# Mutating a minibinder against a DUF1931 family protein

The target is a DUF1931 family protein from Pseudomonadota, possibly a single domain of it.

Target sequence: MIAQLPSDKMPPPRPEGVRQFQRLFREAAGLNLDKADLKRYEEFIDHRIYRLLLRAEANAKAGSDVLIEPWDLPITAGLQECIEQFRKMDETIELAPILDRLAHRPPLQYSYSDETEAMLPDIAGGLGIALARALKIIEPDLKNPQTRQWELGSRIFELLL

Starting binder sequence: SELARLRDAYAATNREYQRRKRRRYRRRRRRRERGDDDDDDDDDADAADEYRDQLLYNRALSLEELIIRFLAAQ

All structures and binding outcomes here come from computation, not from measurement.

## Round 1: R26M + R69K

Is R26M + R69K likely to gain or lose affinity for the target? Likely neither, so the starting design remains the baseline.

On the binder's first helix, M26 still rests against target W71 but cannot form arginine's salt bridge to target D65. Binder R29 also loses its bridge to target E69. On the third helix, K69 touches target I137 as arginine does. These particular bridges appear dispensable.

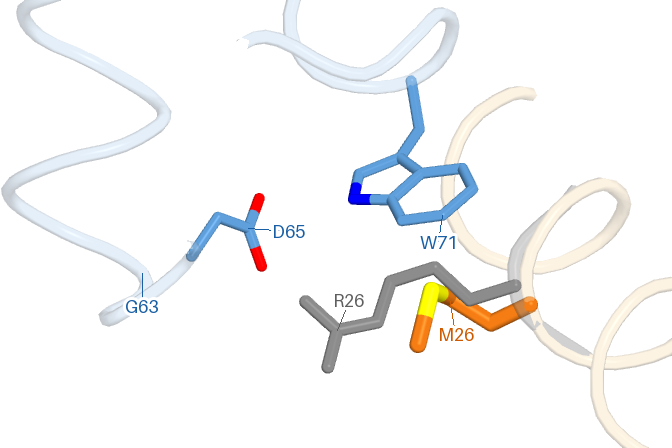
R26M near target D65 and W71, with the old side chain gray, the new one orange and target residues blue. Throughout, dashed lines are the polar contacts of just the one model drawn; the text counts only contacts that most of the models share.

## Round 2: R22Y + A60K

How does predicted binding respond to R22Y + A60K? It is severely impaired, and the pair is dropped.

In the baseline, binder R22 lies against target W71, while binder A60 only grazes target A77. The variant has no reliable placement on the target. A rigid ring at 22 or a long, charged chain at 60 might fit poorly, but the two cannot be separated.

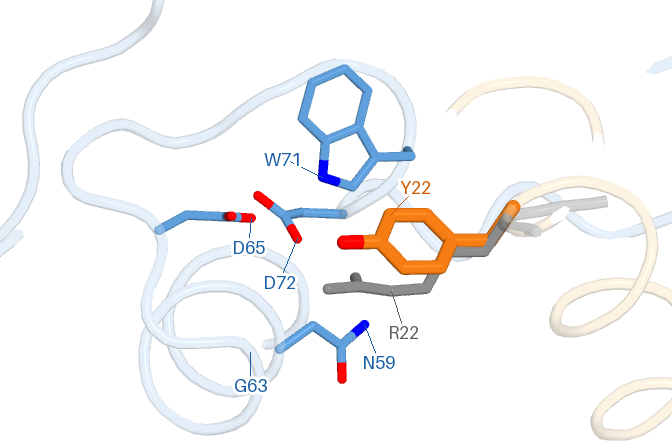
R22Y laid onto the baseline pose, near target D65, W71 and D72.

## Round 3: Y17F + L71I

Does Y17F + L71I make a better predicted binder? No, it is about the same, and the baseline stands.

Binder F17 keeps tyrosine's contact with target A77 and adds T76, suggesting that the hydroxyl is unnecessary. Binder I71 settles against target I156 and L159, which leucine only brushes. Elsewhere, binder I68 reaches target A134 while binder L61 leaves target A77.

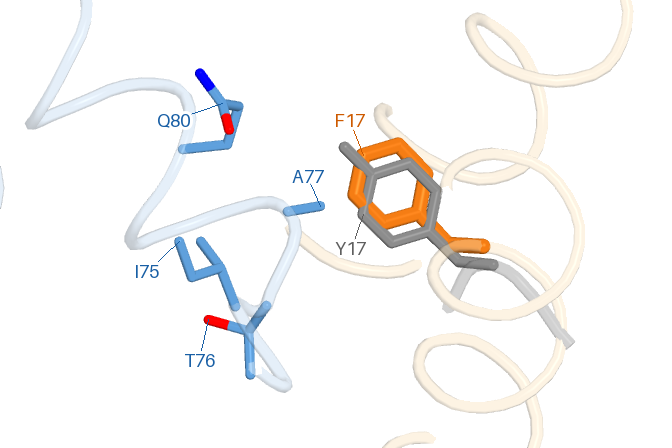
Y17F beside target T76 and A77.

## Round 4: N14F + Y57W

Is N14F + Y57W expected to help, hurt or be neutral? It hurts, and is set aside.

Binder N14 hardly meets target T76 and A77, whereas F14 presses on P74, I75 and T76. Binder W57 extends tyrosine's contact with target A77 to Q80 and E81. However, binder Q18 leaves target P74 and shifts its hydrogen bonding from the backbone of I75 to that of W71 and L73. Binder R7 loses target L159, though binder R32 gains a salt bridge to target E115. The larger rings may be nudging the first helix out of place.

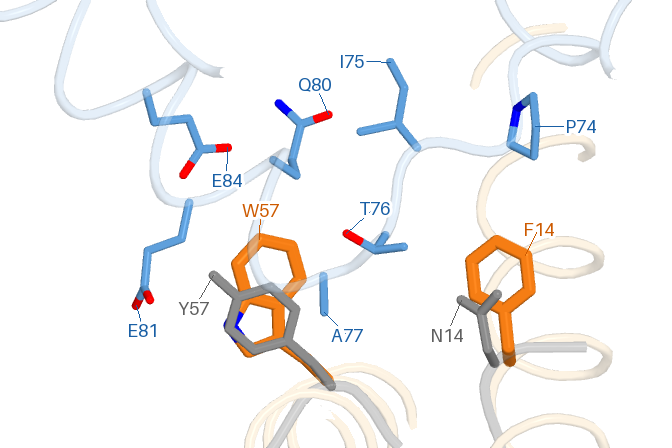
N14F + Y57W near target P74, I75, T76, A77, Q80 and E81.

## Round 5: R69W + A72W

Would R69W + A72W leave binding unaffected? No, predicted binding drops sharply, so neither mutation is kept.

Near the binder's C-terminus, W69 retains the contact with target I137. Binder W72 touches target I138, as alanine does, and adds a hydrogen bond to its backbone. Binder I68 also reaches that residue. Farther away, binder Y25 loses target P70 and binder R29 loses its bridge to target E69. The added bulk may tilt the binder, although the contacts hardly explain so large a drop.

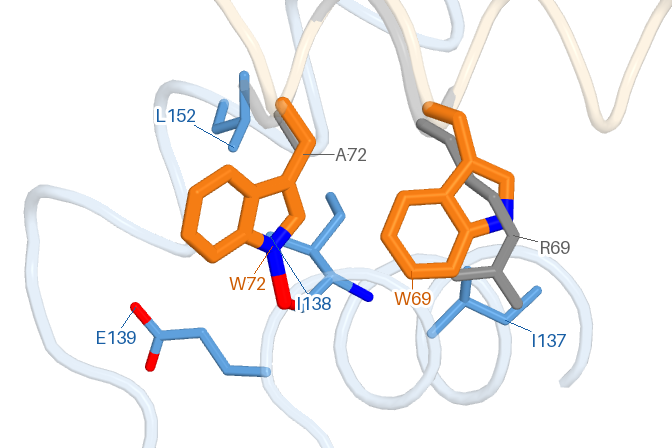
R69W + A72W beside target I137 and I138.

## Round 6: Y10D + E64K

Is affinity likely to rise or fall with Y10D + E64K? It is predicted to fall steeply, and the baseline stays.

Binder Y10 and E64 approach target L160 from different helices. After mutation, no dependable complex emerges. Aspartate replaces a broad ring with a small charged group poorly suited to covering leucine, while lysine reverses the charge at 64. Either change could be responsible.

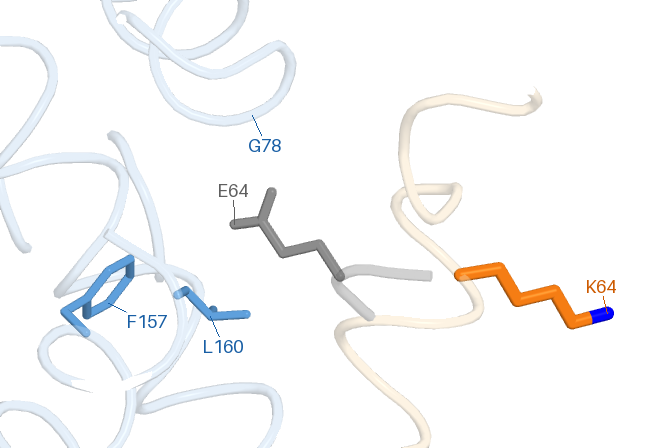
E64K superimposed on the baseline pose, near target G78, F157 and L160.

## Round 7: E64V + E65I

What is the modelled binding outcome of E64V + E65I? Binding is impaired, and the pair is discarded.

Binder V64 still touches target L160, and binder I65 reaches target I137 where glutamate has no lasting contact. Binder Y57 and I68 pick up target G78 and A134, respectively. But binder R26 loses target D65 and W71, and binder R29 loses its bridge to target E69. Extra hydrophobic contact apparently fails to compensate, perhaps because branched valine and isoleucine suit a helix less well than glutamate.

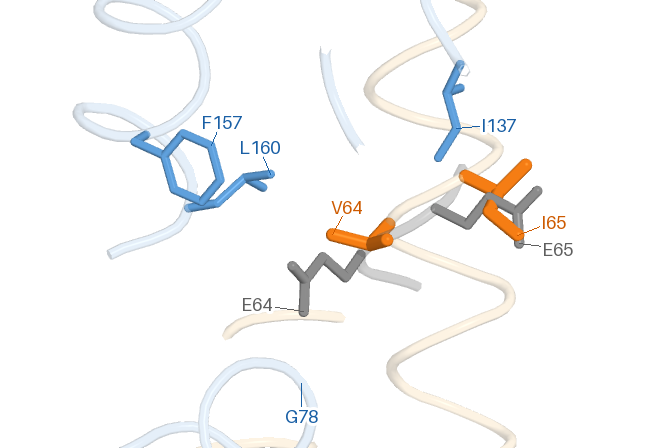
E64V + E65I near target G78, I137, F157 and L160.

## Round 8: R7Y + L61N

Is the binder predicted to improve with R7Y + L61N? No, it is essentially no different, and the baseline holds.

Binder Y7 takes over arginine's contact with target L159. Binder N61 stays against target A77, and its amide adds hydrogen bonds to target E81 and the G78 backbone. Such bonds may merely repay the cost of taking polar groups out of water.

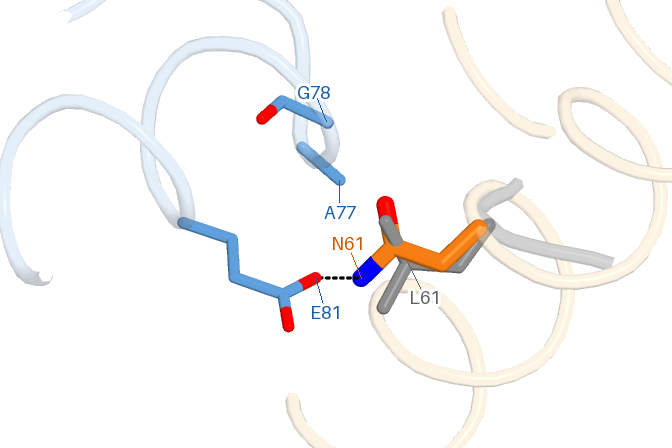
L61N beside target A77, G78 and E81.

## Round 9: L3A + I67K

Should L3A + I67K help, hurt or be neutral in the model? It hurts badly, and is not carried forward.

Binder L3 has no consistent contact with the target, whereas binder I67 sits against target L160. The variant cannot be positioned with confidence. Putting a charge against that leucine is a plausible cause, though shortening L3 could also loosen the binder's own fold.

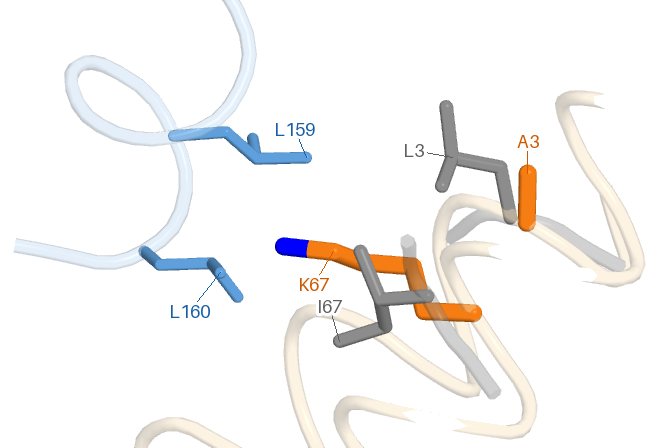
L3A + I67K laid onto the baseline pose, with target L159 and L160.

## Round 10: N14F + E64S

Is it true that N14F + E64S would leave binding unchanged? No, computed binding falls greatly, and the baseline is retained.

Binder N14 skims target T76 and A77, and binder E64 leans on target L160. With both replaced, the binding arrangement is uncertain. Phenylalanine may crowd the target loop, while serine may be too short to cover the leucine. Both positions have featured in earlier losses, but never alone.

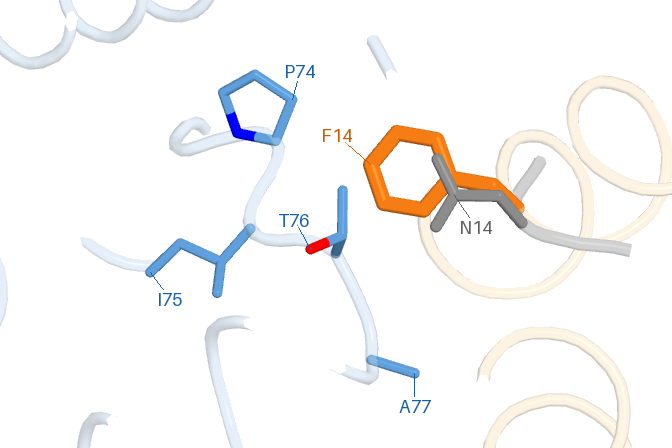
N14F near target P74, I75, T76 and A77.

## Round 11: Q18I + R22K

Is Q18I + R22K likely to gain or lose affinity? Likely to gain, and this variant becomes the baseline.

Binder Q18 touches target P74 and hydrogen-bonds to the I75 backbone. Isoleucine gives up that bond and nestles against both residues, a reasonable match for their nonpolar character. Binder K22 maintains arginine's contact with target W71. The bridge from binder R26 to target D65 disappears, again suggesting it is optional. Hydrophobic contact at 18 may explain the gain, but lysine could contribute too.

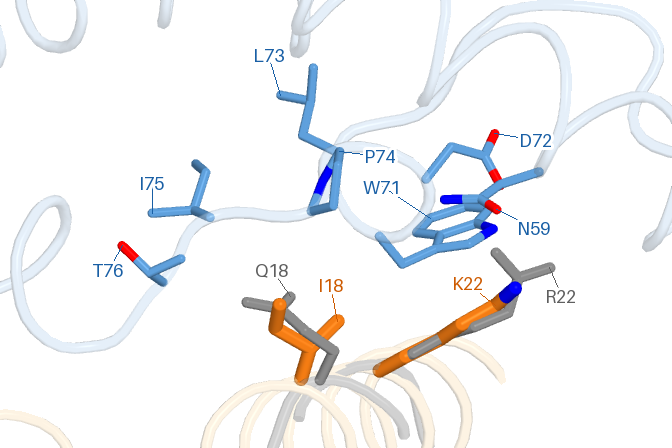
Q18I + R22K beside target W71, P74 and I75.

## Round 12: Y25M + R26K

What happens to predicted binding with Y25M + R26K? It improves, and both mutations join Q18I + R22K in the baseline.

In the preceding baseline, binder Y25 contacts only target W71. Flexible M25 reaches both P70 and W71, recovering a proline contact seen in the starting design. Binder K26 lies against target W71, as arginine does. Slender chains may fit well around this ring, though neither mutation can claim the gain alone.

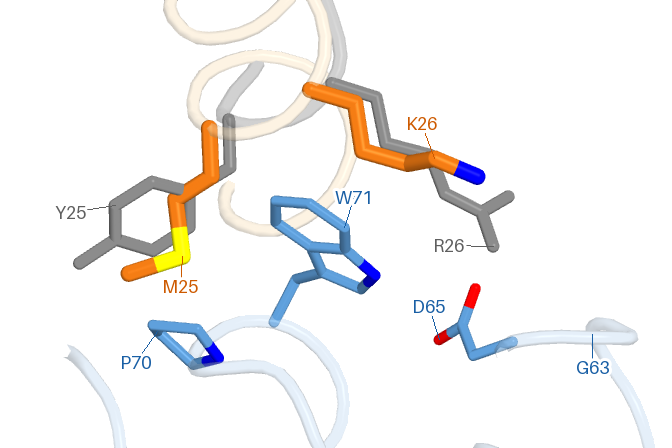
Y25M + R26K around target P70 and W71.

## Round 13: E2R + R28A

Does E2R + R28A make the binder better in the model? No, it is about level, so the baseline is unchanged.

Neither first-helix position has a persistent target contact before or after mutation. Reversing one charge and removing another seems to matter little at these sites away from the interface.

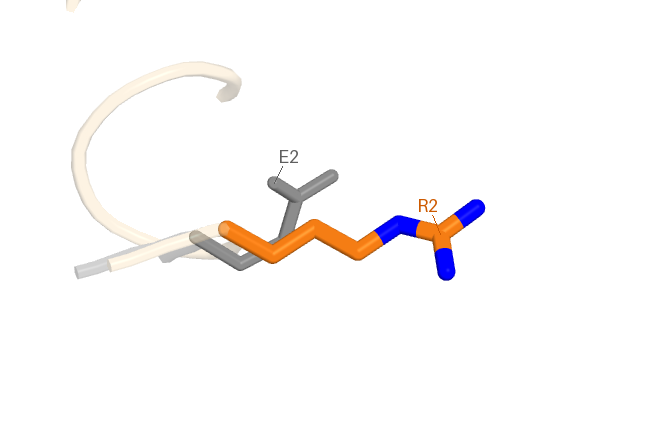
E2R, with no target residue close enough to be drawn.

## Round 14: R31I + I68L

Is the expected effect of R31I + I68L helpful, harmful or neutral? Neutral, and the pair is not adopted.

Binder position 31 stays clear of the target. At binder position 68, leucine keeps target I137 but trades I156 and L160 for A134 and I138. Binder R69 loses target I137, while binder Y57 gains target Q80. One set of hydrophobic contacts seems about as good as the other.

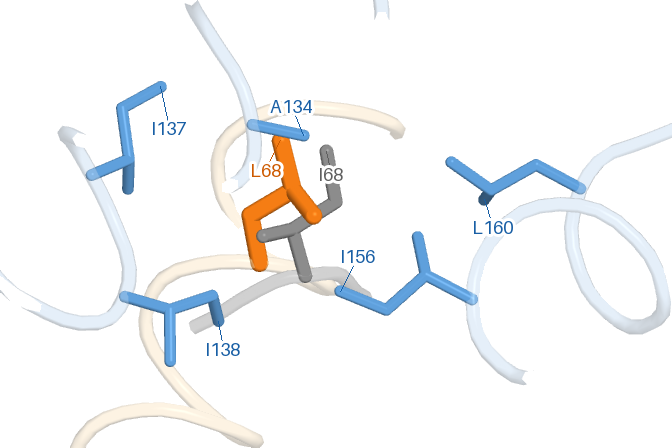
I68L among target A134, I137, I138, I156 and L160.

## Round 15: Y17R + L61Y

Would binding be unaffected by Y17R + L61Y? No, it is predicted to drop heavily, and the baseline stays.

Binder Y17 covers target T76 and A77. Arginine keeps A77 and hydrogen-bonds to the target's I75 backbone, but loses T76. Binder Y61 only skims target A77, where leucine sits firmly. Binder E64 gains a bond to the target's G78 backbone, yet binder I18 loses target I75 and binder Y10 loses its bond to the target's L160 backbone. Removing one ring and introducing another may spoil the fit around this loop.

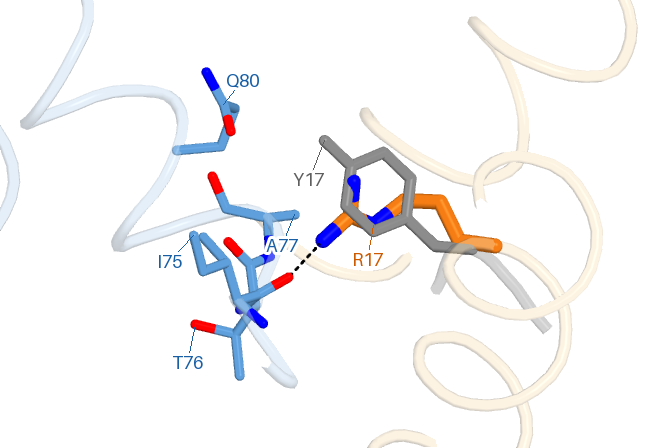
Y17R beside target I75, T76 and A77.

## Round 16: N14R + R29E

Is N14R + R29E likely to raise or lower affinity? A large loss is predicted, and the pair is rejected.

In this baseline, binder N14 touches target T76 and hydrogen-bonds to the A77 backbone. Arginine keeps T76 but loses the bond and brings positive charge near target R55. Binder E29 still touches target W71 but forfeits the salt bridges to E69 and E115. Binder K22 gains a bridge to target D72, while binder I18 loses target I75 and binder E64 exchanges target L160 for a bond to the G78 backbone. Mismatched charge at either mutated site could explain the loss.

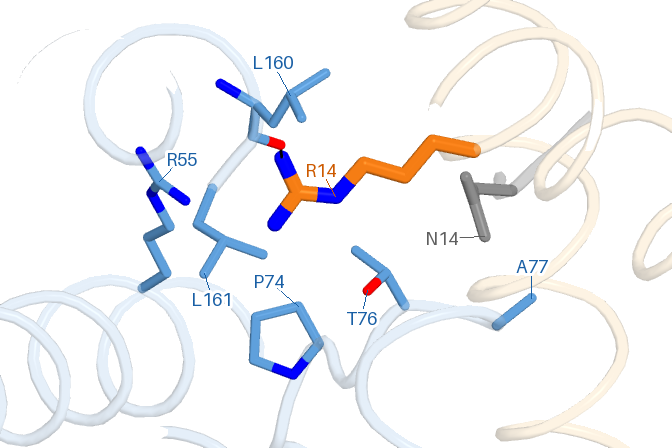
N14R near target R55, T76 and A77.

## Round 17: R7L + R20T

What is the computed effect of R7L + R20T on binding? It is essentially unchanged, so the baseline stands.

Binder R7 now only brushes target L159, and leucine makes similarly glancing contact with L159 and L160. Binder position 20 remains off the interface. Binder Y57 loses its hydrogen bond to target E81 and binder L61 loses target A77, at no evident cost.

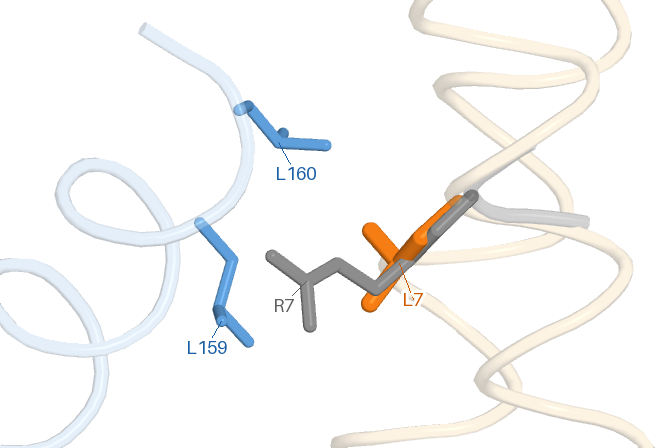
R7L near target L159 and L160.

## The resulting design

The best design comes from round 12 and carries Q18I + R22K + Y25M + R26K. It is predicted to bind better than the starting design, with a confidently modelled interface.

Final binder sequence: SELARLRDAYAATNREYIRRKKRRMKRRRRRRERGDDDDDDDDDADAADEYRDQLLYNRALSLEELIIRFLAAQ

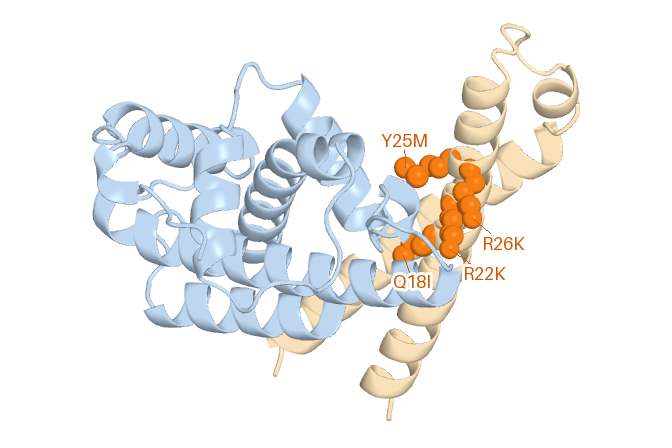
The final complex, with the target pale blue, the binder pale orange and side chains that differ from the start as orange spheres.

## What this target wants from a binder

Because every round pairs mutations, preferences at single positions are inferences.

Along the binder's first helix, the predictions favor nonpolar I18 against target P74 and I75, and flexible K22, M25 and K26 around target W71. They support keeping a positive charge at binder position 29, facing target E69 and E115. Near target T76 and A77, they favor small, polar N14 and an aromatic ring at binder position 17. Binder Y57 and L61 also meet target A77, with asparagine tolerated at 61.

At the target's hydrophobic patch, the predictions favor retaining binder Y10, E64 and I67 against L160, isoleucine or leucine at 68 against I137, and small A72 against I138. Binder positions 2, 7, 20, 28 and 31 appear permissive.

The predictions argue against bulky side chains at binder position 14, paired tryptophans at 69 and 72, replacing E64, and introducing charge at 10, 17 or 67. They favor a close fit that preserves the existing interface, since added contacts alone often bring no computed gain.